# Designing a minibinder against ZapA

One tyrosine stood apart at this site on ZapA, a cell division protein from Bacteroidota: it lay in a loop, while every other residue of the site belonged to a helix. All structures and binding effects described here were predicted by computation, not measured.

Target sequence: MSDTLSINIKIDNRIYPLVVSRKDEARYREAAKKLNEVLSAFKSNYPDKDIQDIFAMAAFQFVYASMVVRENAGNASLTGEIKDIMDDIDDFLAAR

Starting minibinder, 77 residues: SEEEERIKEKAREIAERMLEEIGMPEDPFEALEKLADVLIRVAKEEGVDLSDEENQNFMSNVLIVANNIILRKMRAQ

A model of the two together, with the target as the first chain:
């Protein structure tokens, strides 16, 4: 049986009703808290940017952070294989 | 939580080291880039196994919190 519950997650000025597993509730709430802290920081630094730009900046930060850590992880089996494939594609295109 | 406090404590360390070595960044993209450089170097110095997913998640959270610390300091000036 799945053990789910209904929660409300607030991101900026909007409330998002979600049905989540009980084991994940804390993660959903932590994610919202972290996002709101980042949005607040960007809004304070860029009061003339609209909210769409603020979300784009926040999203970029999260993506960048994830990529930097993973690319420096030394996970050669997966990251190396992807890089090799992309290098092969680039070599193929350049050889035209 | 205990994990949140670990993240905040490490983030303060990374932010402080970045400011000591490089100074205040000019914008949040420079801040993120410079903090990432410092974080990765510190992780290597401490022998952190970044191939471990839990450590990757921890370090990503540290970088984001550290960037937030720097952004707030930039605003205070």
């Amino acid at each position: 049986m799945s053990d789910t519950l209904s929660i409300n997650i607030k991101i900026d000025n909007r409330i998002y009703p979600l049905v989540v597993s009980r084991k994940d509730e804390a993660r959903y709430r932590e994610a919202a808290k972290k996002l709101n802290e980042v949005l607040s920081a960007f809004k304070s630094n860029y009061p003339d940017k609209d909210i769409q730009d603020i979300f784009a900046m926040a999203a970029f930060q999260f993506v960048y952070a994830s990529m930097v850590v993973r690319e420096n992880a030394g996970n050669a089996s997966l990251t190396g294989e992807i890089k090799d494939i992309m290098d092969d594609i680039d070599d193929f295109l350049a050889a035209r | 939580s205990e994990e949140e406090e670990r993240i905040k404590e490490k983030a303060r360390e990374i932010a402080e080291r970045m400011l000591e070595e490089i100074g205040m960044p000019e914008d949040p993209f420079e801040a993120l880039e410079k903090l990432a450089d410092v974080l990765i170097r510190v992780a290597k110095e401490e022998g952190v196994d970044l191939s471990d997913e839990e450590n990757q998640n921890f370090m990503s959270n540290v970088l984001i919190v550290a960037n937030n610390i720097i952004l707030r300091k930039m605003r205070a000036q």

Each mutant was made from the baseline, the best design so far, and compared with it. The starting design could not be placed on ZapA with confidence.

## 1. Binder Asn67 and Arg72

Arginine in place of Asn67 and lysine in place of Arg72, both in helix 3, loosened the binder's predicted hold. The first added positive charge and the second preserved it. Neither design had a reliable pose to explain the loss, and the start remained the baseline.

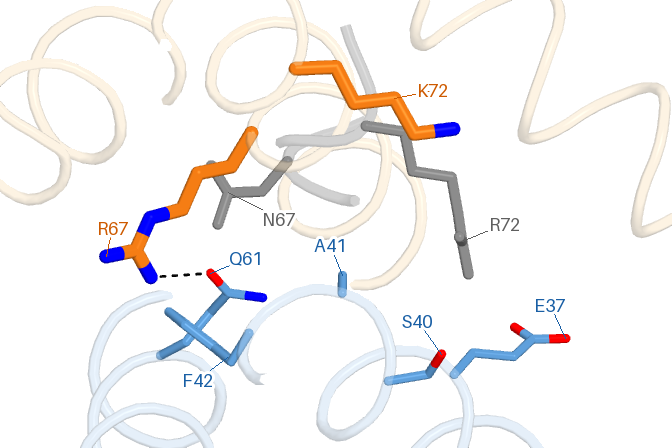
Arginine in place of Asn67 and lysine in place of Arg72, with old side chains gray, new ones orange, and target Glu37, Phe42 and Gln61 blue. Dashes in these pictures mark polar contacts in a single prediction; the description keeps to bonds found in a majority of the models.

## 2. Binder Leu63 and Leu71

With aspartate in place of Leu63 and asparagine in place of Leu71, the predicted advantage went to the baseline. Removing two hydrophobic side chains from helix 3 may have cost packing surface, though no dependable contacts were available to show it.

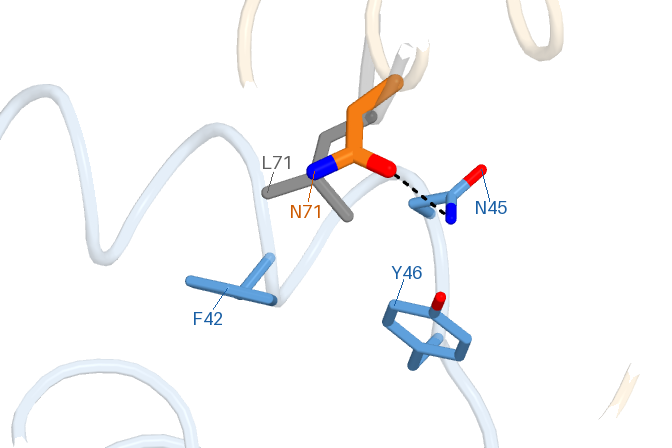
Asparagine in place of Leu71, with the old binder overlaid on the new pose, near target Phe42, Asn45 and Tyr46.

## 3. Binder Leu32 and Leu71

With glutamine in place of Leu32 in helix 2 and asparagine in place of Leu71 in helix 3, computed affinity decreased. Both traded hydrocarbon for a polar amide, which is costly to bury, but the pose stayed uncertain and neither could be blamed alone.

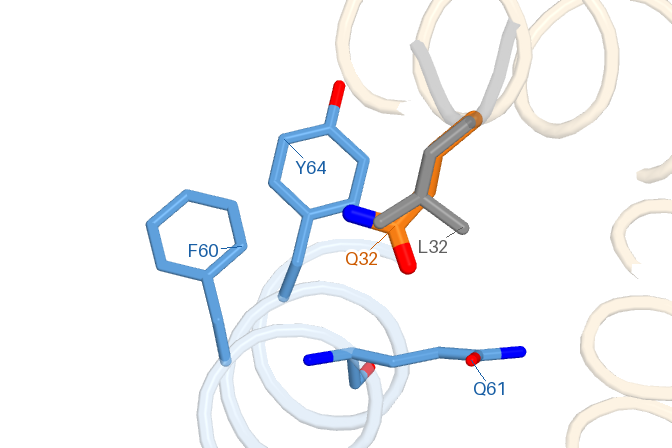
Glutamine in place of Leu32, with the old binder overlaid on the new pose, near target Phe60, Gln61 and Tyr64.

## 4. Binder Asn61 and Asn68

The mutant with alanine in place of Asn61 and proline in place of Asn68 had lower predicted affinity. Proline lacks the backbone hydrogen-bond donor a helix needs and may have distorted helix 3, although its effect was not isolated.

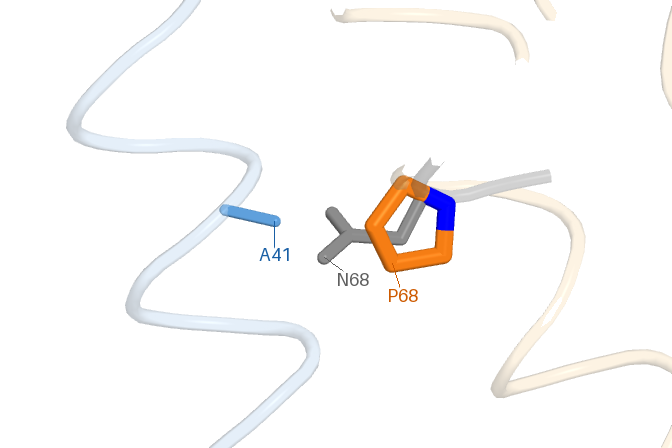
Proline in place of Asn68, with the old binder overlaid on the new pose, near target Ala41.

## 5. Binder Ser60

Once leucine stood in place of Ser60, the modelled interaction was about as strong as before. This larger, hydrophobic side chain on helix 3 was not enough to settle the pose, and it was not kept.

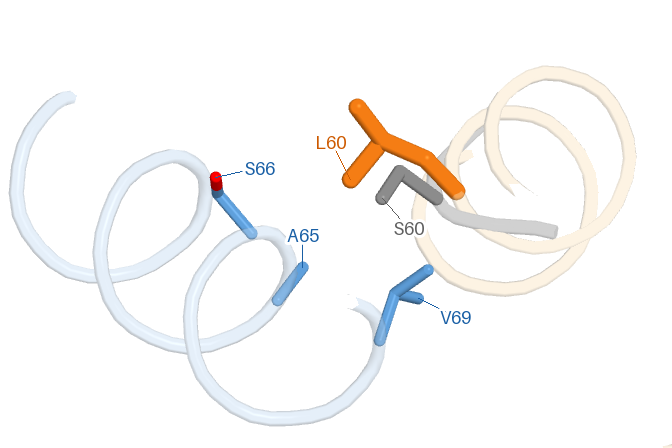
Leucine in place of Ser60, near target Ala65, Ser66 and Val69.

## 6. Binder Arg75

Tryptophan in place of Arg75 amounted to a downgrade in predicted binding. A bulky aromatic group replaced a flexible cation in helix 3, but without a trustworthy pose the cause was unclear.

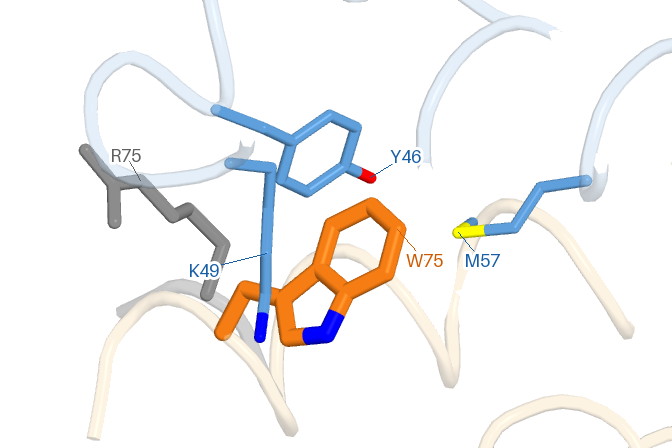
Tryptophan in place of Arg75, with the old binder overlaid on the new pose, near target Tyr46, Lys49 and Met57.

## 7. Binder Ile64

Glutamate in place of Ile64 left the predicted hold looser. A charge may have spoiled a hydrophobic patch on helix 3, an inference from chemistry alone.

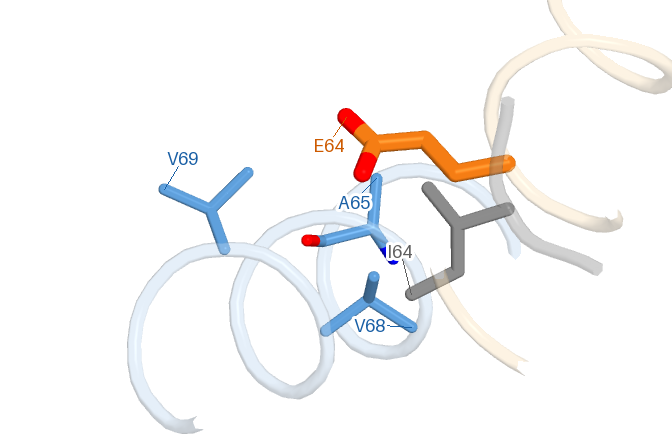
Glutamate in place of Ile64, with the old binder overlaid on the new pose, near target Ala65, Val68 and Val69.

## 8. Binder Ala36

Between aspartate in place of Ala36 and the baseline, predicted binding favored the baseline. Aspartate is charged and forms helices less readily than alanine, so it may have suited helix 2 poorly. Its contacts were unresolved.

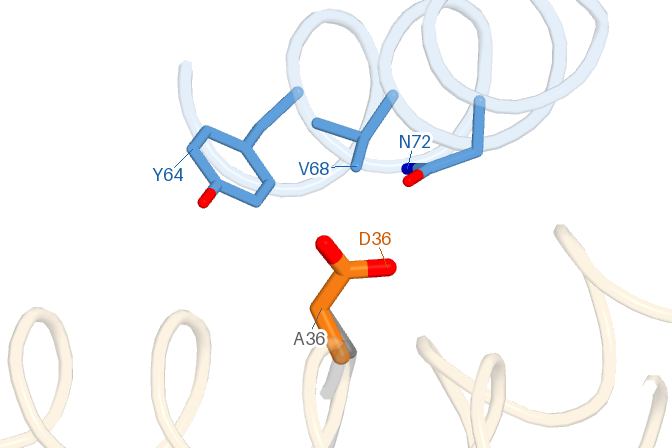
Aspartate in place of Ala36, near target Tyr64, Val68 and Asn72.

## 9. Binder Asp27 and Ile64

With proline in place of Asp27 and valine in place of Ile64, expected affinity fell. One constrained a loop and the other shortened a helix 3 side chain. Their effects could not be separated, and the start was still the baseline.

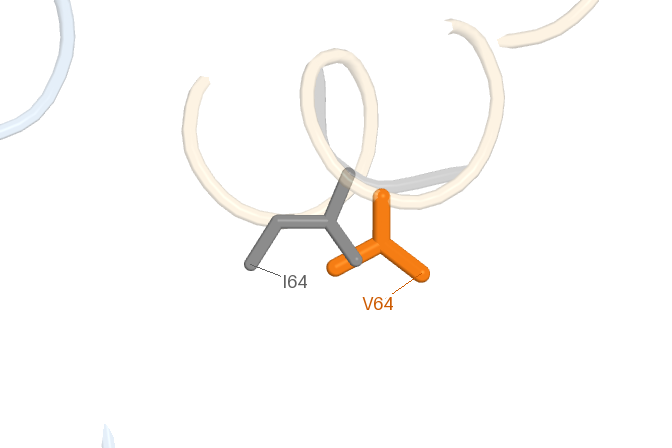
Valine in place of Ile64, with the old binder overlaid on the new pose and no target residue close enough to draw.

## 10. Binder Asn68

The mutant with lysine in place of Asn68 roughly matched the baseline's predicted affinity. The extra positive charge on helix 3 left the placement uncertain and was not retained.

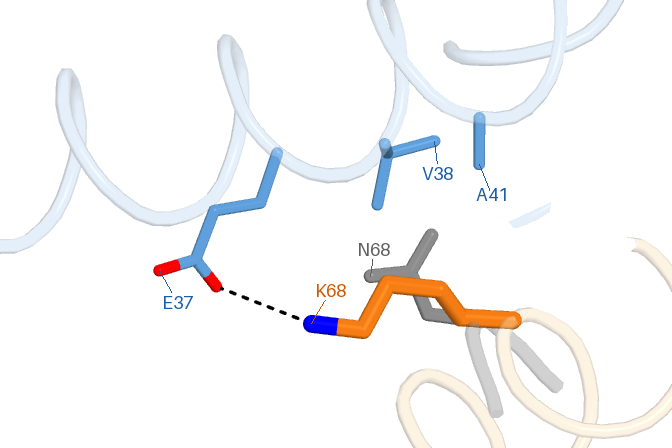
Lysine in place of Asn68, near target Glu37, Val38 and Ala41.

## 11. Binder Ser60 and Leu71

Once isoleucine stood in place of Ser60 and methionine in place of Leu71, the predicted interaction was greatly strengthened. A confident pose appeared, with Ile60 against target Ala65, Ser66 and Val69. Met71 rested on target Ala41, Phe42 and Asn45, with a backbone hydrogen bond to Asn45.

The branched isoleucine and flexible methionine plausibly anchored helix 3 on two largely nonpolar patches, though neither could be credited alone. This mutant became the baseline.

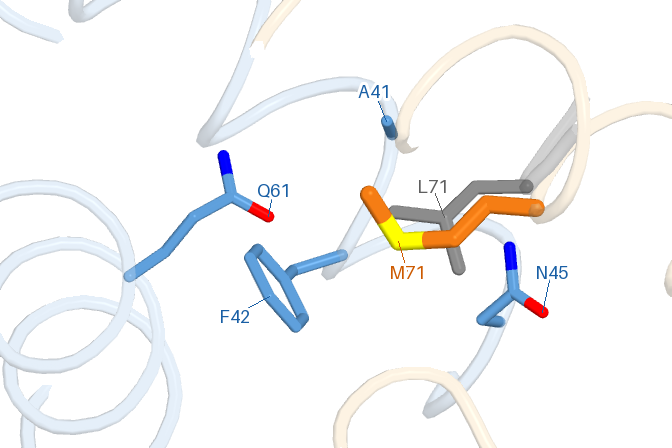
Methionine in place of Leu71, near target Ala41, Phe42, Asn45 and Gln61.

## 12. Binder Ile60 and Ile64

Leucine in place of Ile60 with serine in place of Ile64 was a large downgrade in predicted binding. Ile64 had covered target Gln61, Phe62 and Ala65, one helical turn from Ile60, and now the pose became unreliable. Small, polar serine probably could not fill that space, though leucine's different branching may also have mattered.

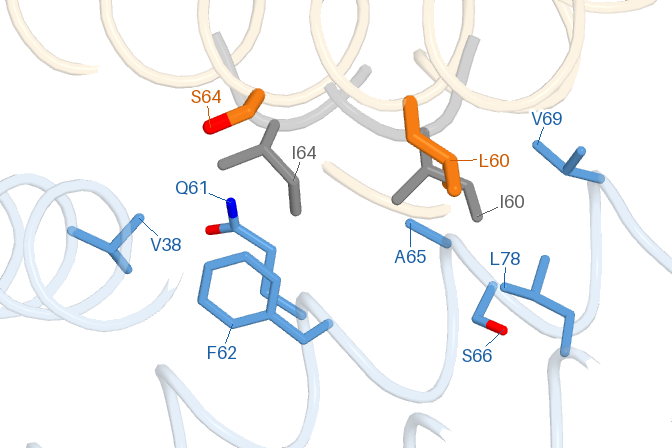
Leucine in place of Ile60 and serine in place of Ile64, near target Gln61, Phe62, Ala65, Ser66 and Val69.

## 13. Binder Lys44

Arginine in place of Lys44 left the predicted hold about as it was. From helix 2, lysine had only grazed target Asn72, whereas arginine hydrogen-bonded to it. The bond perhaps just replaced one with water, and lysine was kept.

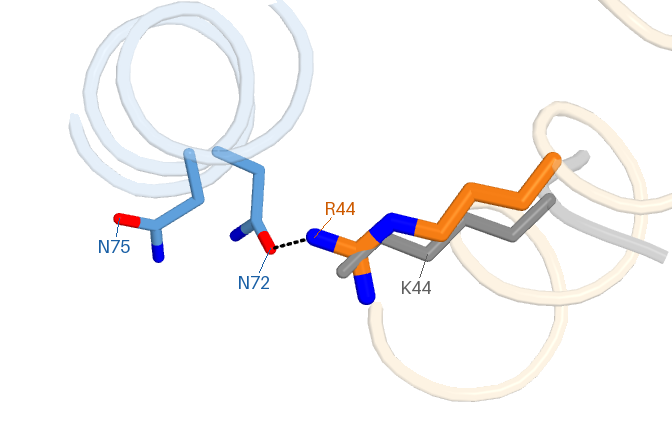
Arginine in place of Lys44, near target Asn72 and Asn75.

## 14. Binder Asn61 and Asn67

Against serine in place of Asn61 and glutamine in place of Asn67, the baseline had a large predicted advantage. In helix 3, Asn61 had hydrogen-bonded to target Lys34, while Asn67 had both leaned on and hydrogen-bonded to target Gln61. The mutant had no dependable pose. Hydrogen bonds need the proper reach, so either change in length could have been responsible.

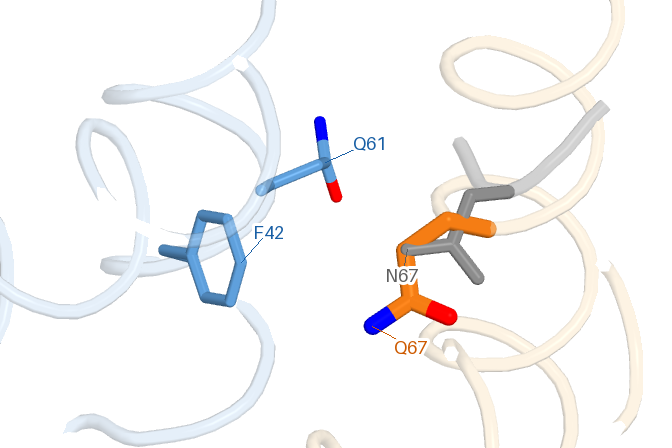
Glutamine in place of Asn67, near target Phe42 and Gln61.

## 15. Binder Asp27 and Ile60

With alanine in place of Asp27 and valine in place of Ile60, computed affinity decreased. The loop residue lost a faint contact with target Tyr46. Valine, one carbon smaller, still reached target Ala65 and Val69 but missed Ser66. Either loss may have contributed.

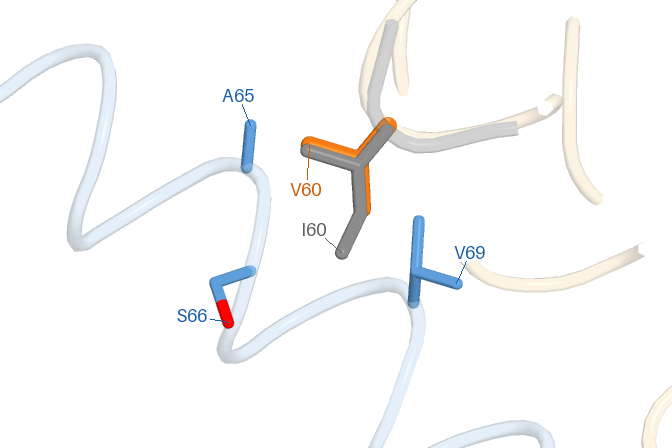
Valine in place of Ile60, near target Ala65, Ser66 and Val69.

## 16. Binder Pro28

The mutant with alanine in place of Pro28 had far lower predicted affinity. At the start of helix 2, proline had nestled against target Phe42 and Tyr46, and without it the binder could not be placed reliably. Its ring probably offered these aromatic residues a rigid surface that a methyl group could not match.

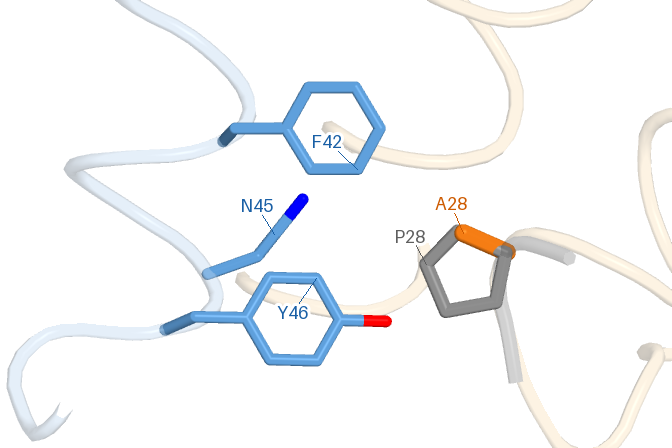
Alanine in place of Pro28, near target Phe42, Asn45 and Tyr46.

## 17. Binder Asn68

Once leucine stood in place of Asn68, the modelled interaction was far stronger. Asparagine had merely brushed target Glu37, Val38, Ala41 and Gln61, while leucine packed against Glu37 and Val38. A nonpolar side chain here on helix 3 likely suited the valine and the glutamate's hydrocarbon stem. Leu68 joined Ile60 and Met71 in the baseline.

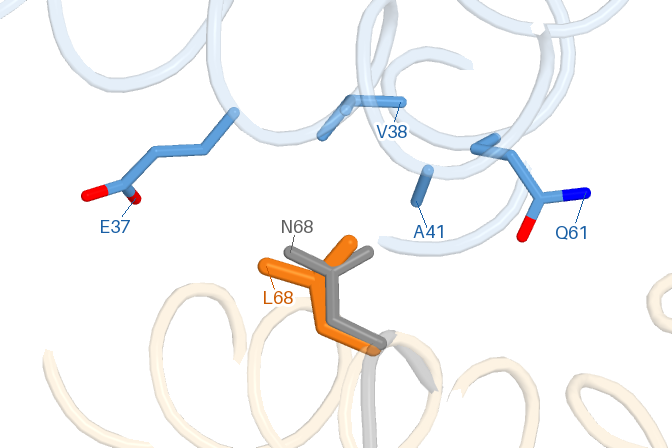
Leucine in place of Asn68, near target Glu37, Val38, Ala41 and Gln61.

## 18. Binder Pro28 and Lys44

Alanine in place of Pro28 with arginine in place of Lys44 was a downgrade in predicted binding. This time Ala28 stayed against target Phe42 and Tyr46, adding a backbone hydrogen bond to Tyr46. Arg44 hydrogen-bonded to target Asn72, and binder Glu4 came near the like-charged target Glu30. The earlier single substitutions suggested that losing proline was the main cost, one the new bonds did not repay.

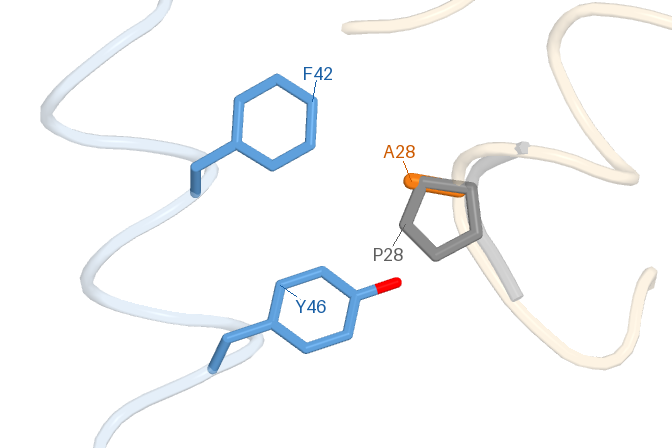
Alanine in place of Pro28, near target Phe42 and Tyr46.

## 19. Binder Glu26 and Val65

Lysine in place of Glu26 and glutamate in place of Val65 tightened the predicted hold. Loop position 26 had no lasting target contact before or after. In helix 3, Val65 had none either, while Glu65 lay near the like-charged target Glu37. Binder Glu4 also approached target Glu30, and Met71 stopped packing against target Asn45. These contacts did not explain the gain. Both substitutions were kept.

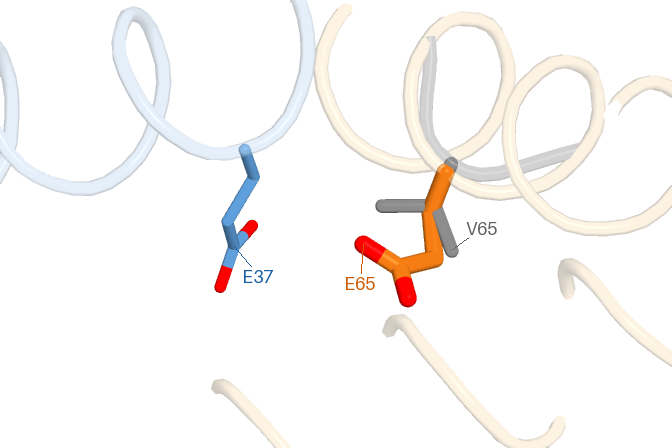
Glutamate in place of Val65, near target Glu37.

## The resulting design

Best design overall: SEEEERIKEKAREIAERMLEEIGMPKDPFEALEKLADVLIRVAKEEGVDLSDEENQNFMINVLIEANLIIMRKMRAQ

It carried Lys26, Ile60, Glu65, Leu68 and Met71, had a confidently modelled interface, and was predicted to bind far better than the start.

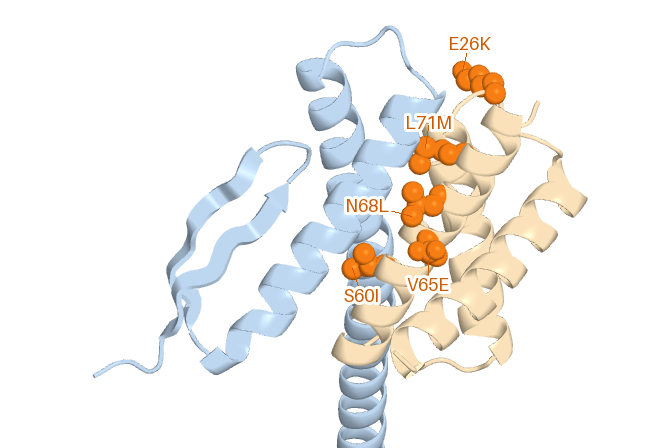
The whole final complex, with the target pale blue, the binder pale orange and side chains that differ from the start as orange spheres.

## What ZapA wants from a binder

The predictions favored a hydrophobic stripe along binder helix 3. It ran from isoleucine at 60 against target Ala65, Ser66 and Val69, through isoleucine at 64 against Gln61, Phe62 and Ala65, to leucine at 68 against Glu37 and Val38 and methionine at 71 against Ala41 and Phe42. They also favored proline at binder position 28 against target Phe42 and Tyr46. Leu68 and Pro28 had the clearest support, since each was tested alone.

Binder Phe29, Leu32, Ala36, Ile40, Met59 and Leu63 widened the modelled packing. Among the polar contacts, binder Asn67 and Asn57 hydrogen-bonded to target Gln61 and Arg70, respectively, and binder Glu4 formed a salt bridge with target Lys33.

The predictions disfavored acidic side chains at binder positions 36 and 64, alanine at 28 and tryptophan at 75. Paired substitutions argued less directly against polar residues at 32, 63 or 71, shortening Ile60 or Ile64, resizing Asn61 and Asn67, and proline within helix 3. An extra hydrogen bond alone brought no predicted gain, while the large gains came with well-fitted nonpolar side chains.